Student: The target is a serine/threonine-protein phosphatase from Hexamita inflata: MFNPSELLELTQKQQALFEDQLKELISRVQQILVTEPNVISVPIPVQICGSLRGKFKDVLNLFKLGDSFEQSNYIFLGDYIGGLQSLEVITLIYLYKLLYPTKIYLLRGNHESRSMSQSYGFYDQCLKYYQNHSIWTTFIESFDYMPIAAIAGEQIYCVHGGLSPQCPLLDDVRIIGRAIEVPIRGALADCLWSDPTTKNMVEYFKPSDRSLVSLKFTFCSI

The starting minibinder is: MSERKIRAKLVSREVDEETGVVYETYEYYFEGEEKPFLVLPVARTPKGLIQVKFDEHGPPPVMLQVKPDSEKAEPVPSERGKPIKITLQVASR

Backbone model:
């Protein structure tokens, strides 16, 4: 019998799930992701969380720092994997998504792809734990269905990377065929791969009811 | 190690006269320190759409809590090497 609450407790203790349990989890989460639009509207209050990169203790600390699921929604901006405990992190995140499917929203990062998951250790980690590639295959197929963006409180645009010059309007993001591997170029690639330290570009549109203002703004690395 | 208060400072605000977009930059400091640990650019459109992007290559994860401006929010005390919560208040409708 599949018991998500029991599996959550095991995963919090960093115990790996049996392969068939993990495949069932991924399948159930994928069924939820398939129903979600490319751009999710999320009510406030909301907790918007940056990259996790397989840092399991940081994920536990984020949930302790954030408000309860009764009091707040959560948006994760992607890059759940790409570090030493990637399998533990994505399993934990998927368990929370399954238990709180209308409170937690998982946006796709550039690491949630075949190419990056192979380059940054997730494939090798799956192979090491399960001694076959089927868990990795099951995960990467589910990643194709992760939404691209969210709008929090009708005011805050949330996306892993940034704006695309090919998507001057929000409706341009809404029509992307997202259920694919992250391409090298194009609208989906732009949304997931924006440079965080871009200092010299501002793009305009005329405001409209359906306009997404195409903006870039500068972050400084610290 | 104890939790430390975090203070925010608006260090620049520029308006693009053609579009009405407001570009703001915030600096965040641990109490008692002169250098910021985070610099946060924000763009605000005339229709109130806001885009914020975190630098994801350096500091520990940042959690941005978004609340209506009818609710008061204080920076949550935090410490280095642990996730940080920052509150952004947005206009109520």
């Amino acid at each position: 019998m599949f018991n998500p609450s029991e599996l959550l407790e095991l995963t919090q203790k960093q115990q790996a799930l049996f392969e068939d349990q993990l495949k069932e989890l991924i399948s159930r989460v994928q069924q939820i992701l398939v129903t979600e639009p490319n751009v999710i509207s999320v009510p406030i209050p909301v907790q918007i969380c940056g990259s996790l990169r397989g840092k399991f203790k940081d994920v536990l600390n984020l949930f302790k720092l954030g408000d309860s699921f009764e009091q707040s929604n959560y948006i994760f901006l992607g890059d759940y994997i790409g570090g030493l405990q990637s399998l533990e992190v994505i399993t934990l995140i998927y368990l929370y998504k399954l238990l709180y499917p209308t409170k937690i929203y998982l946006l796709r990062g550039n690491h949630e792809s075949r190419s990056m998951s192979q380059s940054y250790g997730f494939y090798d980690q799956c192979l090491k734990y399960y001694q076959n590639h089927s868990i990795w295959t099951t995960f990467i197929e589910s990643f194709d269905y992760m939404p691209i963006a969210a709008i929090a409180g009708e005011q805050i645009y949330c996306v892993h990377g940034g704006l695309s010059p090919q998507c001057p309007l929000l409706d341009d993001v809404r029509i992307i065929g997202r259920a694919i591997e992250v391409p090298i170029r194009g609208a989906l690639a732009d949304c997931l791969w924006s440079d965080p330290t871009t200092k010299n570009m501002v793009e305009y549109f005329k405001p409209s009811d359906r306009s997404l203002v195409s903006l870039k703004f500068t972050f400084c690395s610290i | 190690m104890s939790e430390r208060k975090i203070r925010a400072k608006l260090v620049s605000r520029e308006v693009d006269e053609e579009t009405g977009v407001v570009y703001e930059t915030y600096e965040y400091y641990f109490e008692g320190e002169e250098k910021p640990f985070l610099v946060l650019p924000v763009a605000r459109t005339p229709k109130g759409l806001i885009q914020v992007k975190f630098d994801e290559h350096g500091p520990p994860p940042v959690m941005l809590q978004v609340k209506p401006d009818s609710e008061k929010a204080e920076p949550v005390p935090s410490e280095r090497g642990k996730p940080i919560k920052i509150t952004l208040q947005v206009a109520s409708r």

Tutor: All structures and binding effects here are computed, not measured.

Student: I'm tempted to drop the binder mutant V42T with A43S. Would I miss a better binder?

Tutor: No, predicted binding is about the same. Position 42 loses a faint contact with target Phe217, while Ser43 gains one with target Val202. Both look peripheral, and the starting design remains the parent.

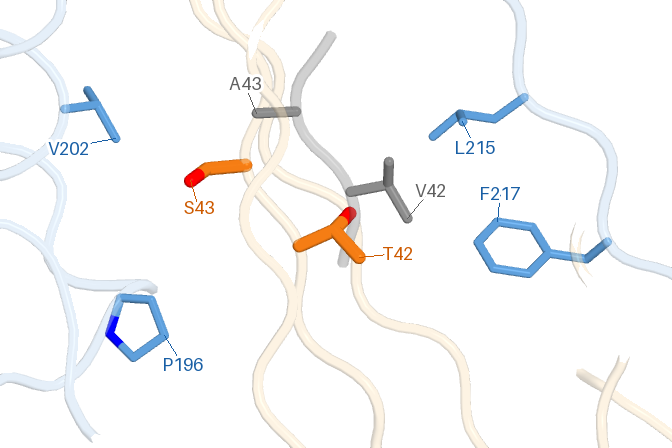
V42T and A43S near target Val202 and Phe217, with old side chains gray, new ones orange and target residues blue. These views use one predicted model apiece and draw its polar contacts as dashes; some don't hold up in repeat predictions, and the text doesn't count them.

Student: Tell me if V52M with K53Y compromises binding.

Tutor: No, modelled binding is intact, and the parent stays. Met52 reaches target Ile156. Tyr53 keeps the lysine's packing on target Gly161 and Pro196, and trades a hydrogen bond to target Ser194 for a backbone bond with target Thr218.

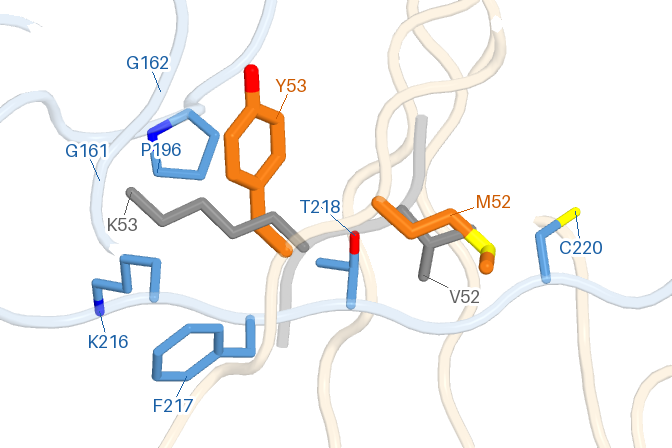
V52M and K53Y near target Gly161, Pro196 and Thr218.

Student: Would V21A with V66K strengthen the grip?

Tutor: No, the predicted grip is far weaker, with no reliable pose. Binder Val21 has no lasting contact, but Val66 nestles among target Ile44, Val46, Ile48 and Ile156. Putting a charge in that greasy patch is the likelier cause.

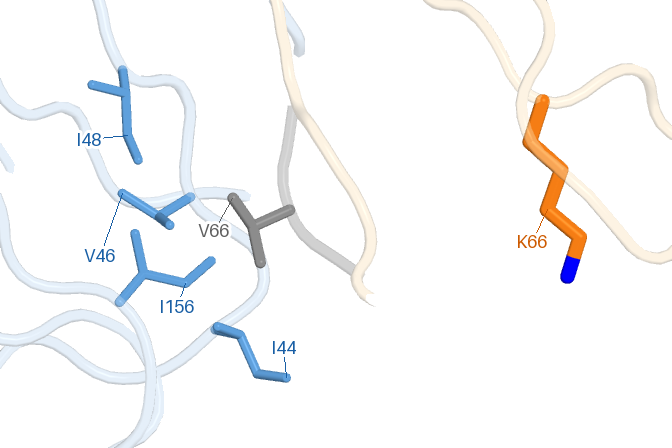
V66K laid onto the parent's pose, near target Ile44, Val46, Ile48 and Ile156.

Student: Would I lose a better binder by dropping K53L with L64R?

Tutor: No, drop it; computed binding falls sharply and the pose becomes uncertain. Leu53 cannot make the lysine's side-chain hydrogen bond, and Arg64 brings a charge where leucine rests on target Ile48. Either could be responsible.

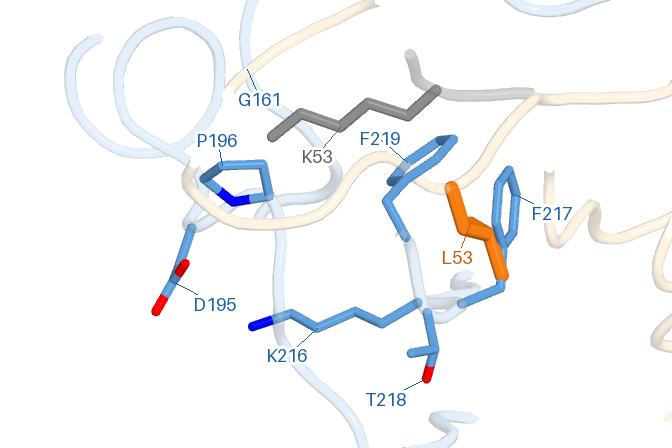
K53L laid onto the parent's pose, near target Gly161, Asp195 and Pro196.

Student: Does P41Q with Q51Y compromise binding?

Tutor: No, predicted binding holds about level. Gln41 newly meets target Pro196. Where Gln51 only grazes the target, Tyr51 packs on its Val159 and hydrogen-bonds to its Gly161 backbone. These additions bring no clear gain, so the parent stays.

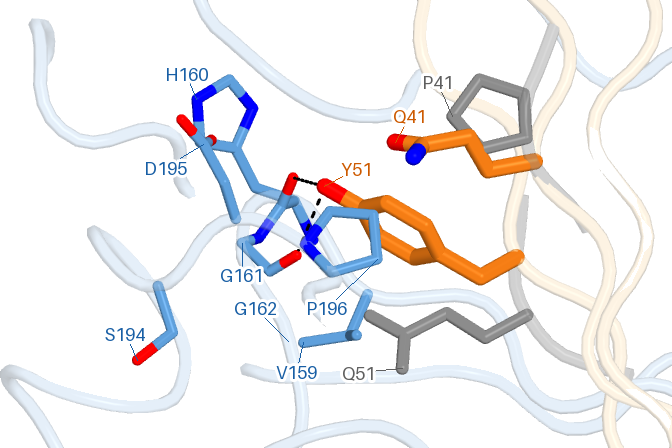
P41Q and Q51Y, with the parent laid onto the new pose, near target Val159, Gly161 and Pro196.

Student: Would E56T with P59I tighten the hold?

Tutor: No, modelled binding stays roughly where it was. Thr56 gives up a hydrogen bond to target Ser51 but removes a negative charge near target Asp79, effects that may cancel. Ile59 merely brushes target Lys55.

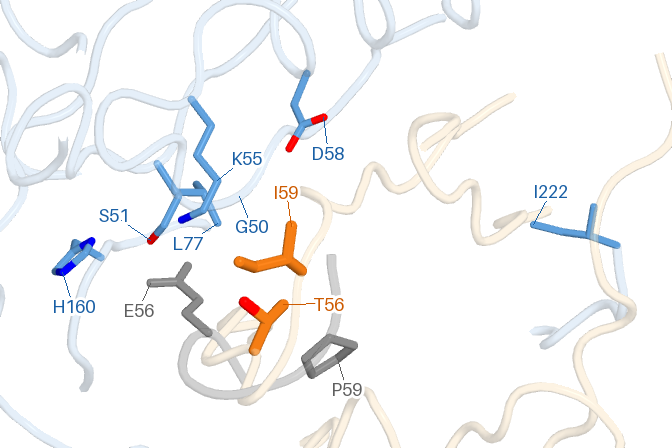
E56T and P59I near target Ser51 and Lys55.

Student: I'm inclined to drop M63S with L64V. Would that be a loss?

Tutor: No, predicted binding declines, and no dependable pose emerges. Binder Met63 spreads over target Gln47, Cys49, Leu62 and Gly66, while Leu64 sits against target Ile48. Shortening both side chains probably leaves that surface poorly covered.

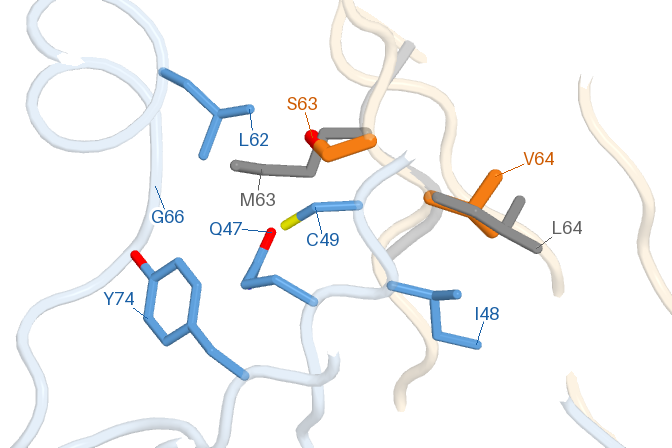
M63S and L64V near target Gln47, Ile48, Cys49 and Leu62.

Student: Tell me if P41Y, F54M and E56Q together compromise binding.

Tutor: They don't; predicted binding strengthens, and this becomes the parent. Tyr41 lies against target Pro196 and Thr197, and flexible Met54 reaches target Ile48, where the old residues had no stable contacts. Gln56 removes the charge near target Asp79, though it only skims target Ser51. No single mutation can claim the gain.

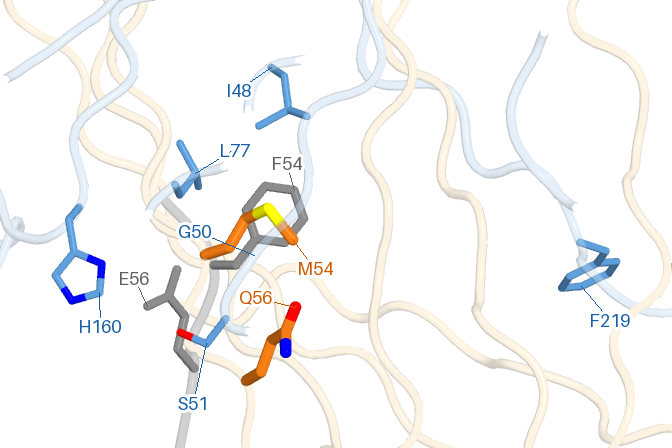
F54M and E56Q near target Ile48, Gly50 and Ser51.

Student: Would E14N, V21P and L49M strengthen the grip?

Tutor: No, they weaken the modelled grip. Asn14 forfeits a salt bridge with target Lys199, and Met49 swaps target Phe205 for Phe217. Pro21 makes no lasting contact, but proline lacks a backbone NH and may disturb the binder's strand.

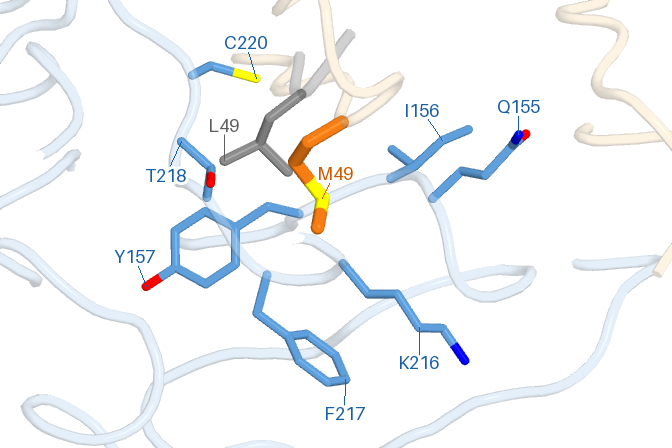
L49M near target Gln155 and Phe217.

Student: If I drop Q51F with P60V, do I miss a better binder?

Tutor: Yes, keep it as the new parent; it is predicted to bind better. Gln51 packs only on target Tyr157, whereas Phe51 also reaches target Val159, Gly162, Leu163, Leu215 and Phe217. Val60 just grazes target Asp58. Filling that hydrophobic pocket plausibly drives the gain. Tyrosine brought none earlier, but it carries a polar hydroxyl and came in a different background.

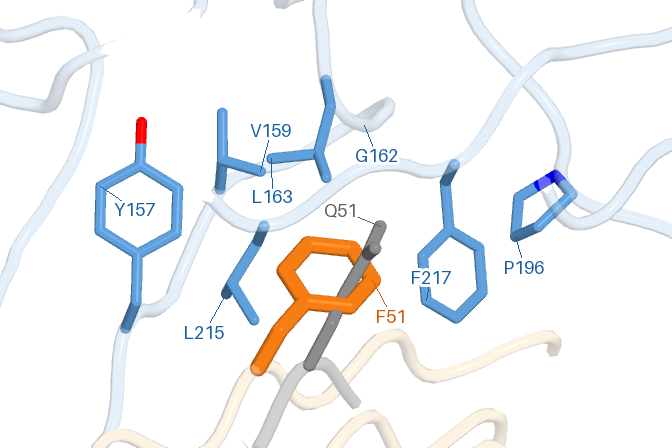
Q51F near target Tyr157, Val159, Leu163 and Phe217.

Student: Is binding compromised by E24R with L64M?

Tutor: No, computed binding is about unchanged, so the parent stays. Position 24 has no stable contact either way. Met64 keeps the backbone bond to target Ile48 and packs against it, suggesting that another long, nonpolar side chain fits here.

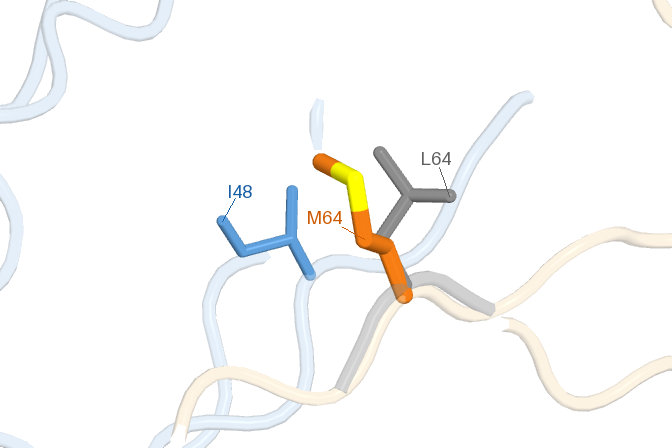
L64M beside target Ile48.

Student: Would E14L with Y23F improve the grip?

Tutor: No, the predicted grip is much the same. In this parent, Glu14 only brushes the target, so there is little to lose. Leu14 packs on target Val202, and Phe23 trades target Lys216 for Met201.

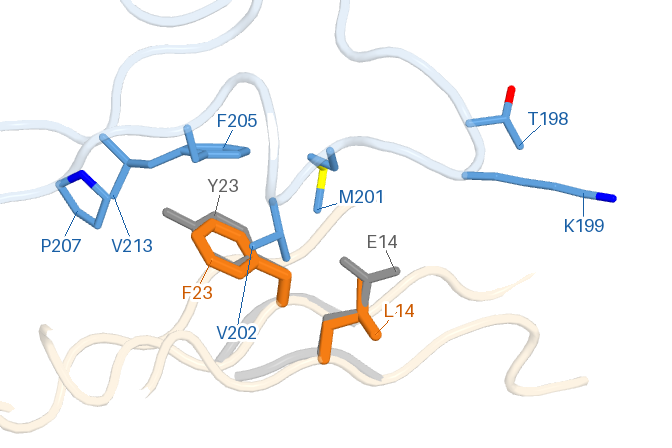
E14L and Y23F near target Met201 and Val202.

Student: Would dropping Y41I, I50S and V66I cost me a better binder?

Tutor: No, modelled binding is about equal. Ile41 still meets target Pro196, and Ile66 stays in the hydrophobic patch. Ser50 loses its contacts with target Gln155 but keeps the backbone bond to target Tyr157, which may matter more than its side chain.

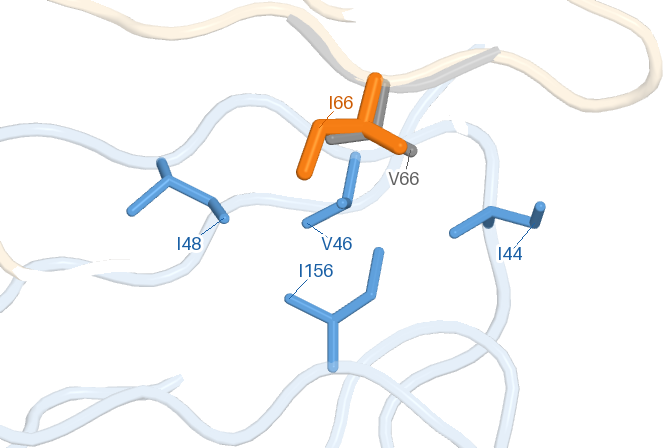
V66I near target Val46, Ile48 and Ile156.

Student: Tell me whether I50K with Q65L compromises binding.

Tutor: Yes, severely in the prediction, and no trustworthy pose remains. A long, charged Lys50 may disrupt the strand pairing with target Gln155 and Tyr157. Leu65 also cannot make glutamine's hydrogen bond to target Asp67, so the blame is unresolved.

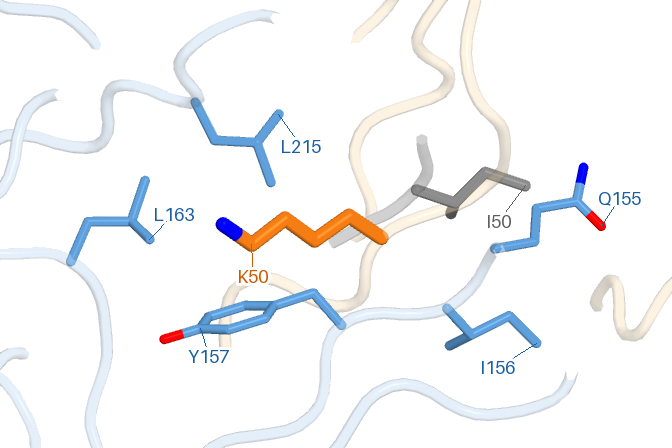
I50K laid onto the parent's pose, near target Gln155, Ile156 and Tyr157.

Student: Would P59D with K67R strengthen the hold?

Tutor: Yes, predicted binding strengthens, making this the parent. Binder Arg67 forms a salt bridge with target Asp67, which the lysine scarcely reaches. Asp59 keeps the backbone bond to target Lys55 and now packs against it. Both match the local charge, so either may help.

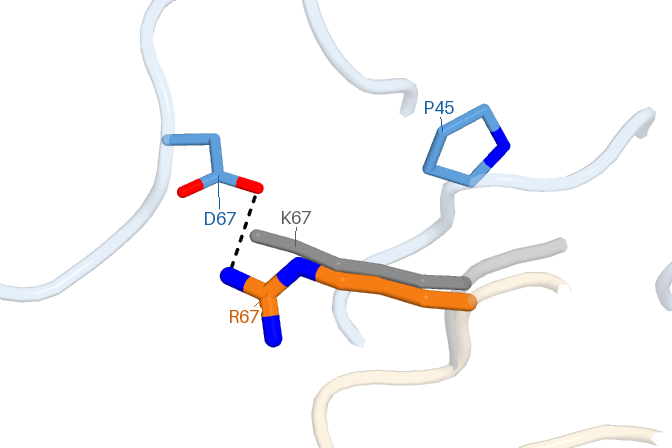
K67R near target Pro45 and Asp67.

Student: I'm tempted to drop Y23F, V52I and Q89E. Would I miss anything?

Tutor: No, computed binding is about the same, and the parent stays. Phe23 settles on target Leu215 and Phe217, where tyrosine only grazes target Met201, yet no clear benefit follows. Positions 52 and 89 make only glancing contacts either way.

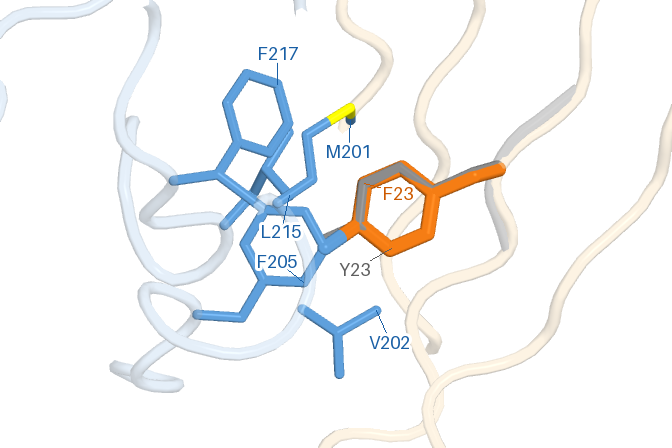
Y23F near target Met201, Leu215 and Phe217.

Student: Does K53I with P61K compromise binding?

Tutor: Yes, predicted binding is far worse, with no reliable pose. Here binder Lys53 bonds to the backbones of target His160 and Gly161 and forms a salt bridge with target Asp195, which isoleucine's side chain cannot do. Tyrosine was tolerated earlier, so length and a polar tip may matter more than charge. Losing rigid Pro61, which rests on target Asp58, could also hurt.

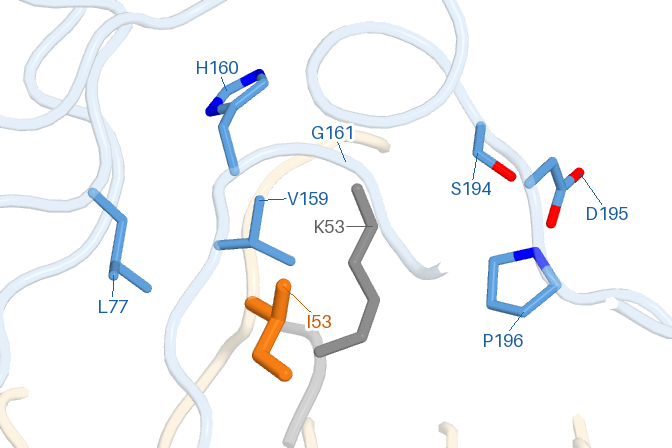
K53I laid onto the parent's pose, near target His160, Gly161 and Asp195.

Student: Which design is best overall?

Tutor: The one carrying P41Y, Q51F, F54M, E56Q, P59D, P60V and K67R. It is predicted to bind far better than the start, with a confidently modelled interface: MSERKIRAKLVSREVDEETGVVYETYEYYFEGEEKPFLVLYVARTPKGLIFVKMDQHGDVPVMLQVRPDSEKAEPVPSERGKPIKITLQVASR

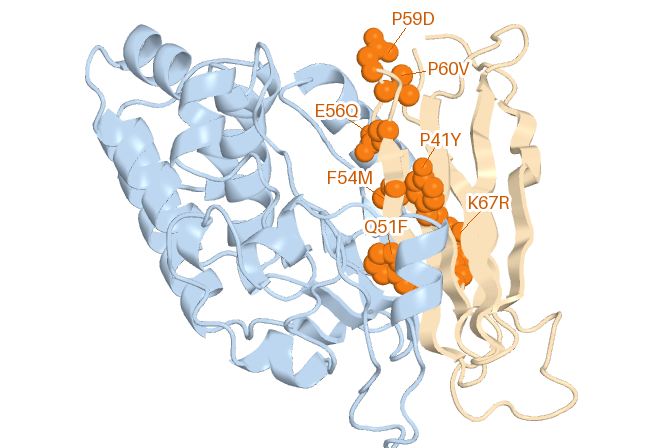
The final complex, with the target pale blue, the binder pale orange and the changed side chains as orange spheres.

Student: What does this target want from a binder?

Tutor: The predictions favor two binder strands held by backbone hydrogen bonds: position 50 to target Gln155 and Tyr157, and positions 62, 64 and 66 to target Gly50, Ile48 and Val46. Around them, they favor hydrophobic side chains: Phe51 in the pocket by target Tyr157 and Leu163, Met54 on target Ile48, Met63 over target Cys49, leucine or methionine at 64, and valine or isoleucine at 66.

The favored polar contacts are binder Lys53 with target Asp195, Gln56 with target Ser51, Gln65 with target Gln47, Asp59 beside target Lys55, and Arg67 with target Asp67.

They argue against positive charges at binder positions 50, 64 and 66, leucine or isoleucine at 53, and shrinking 63 and 64 together. Each of these came paired with another mutation, so the individual causes remain inferences.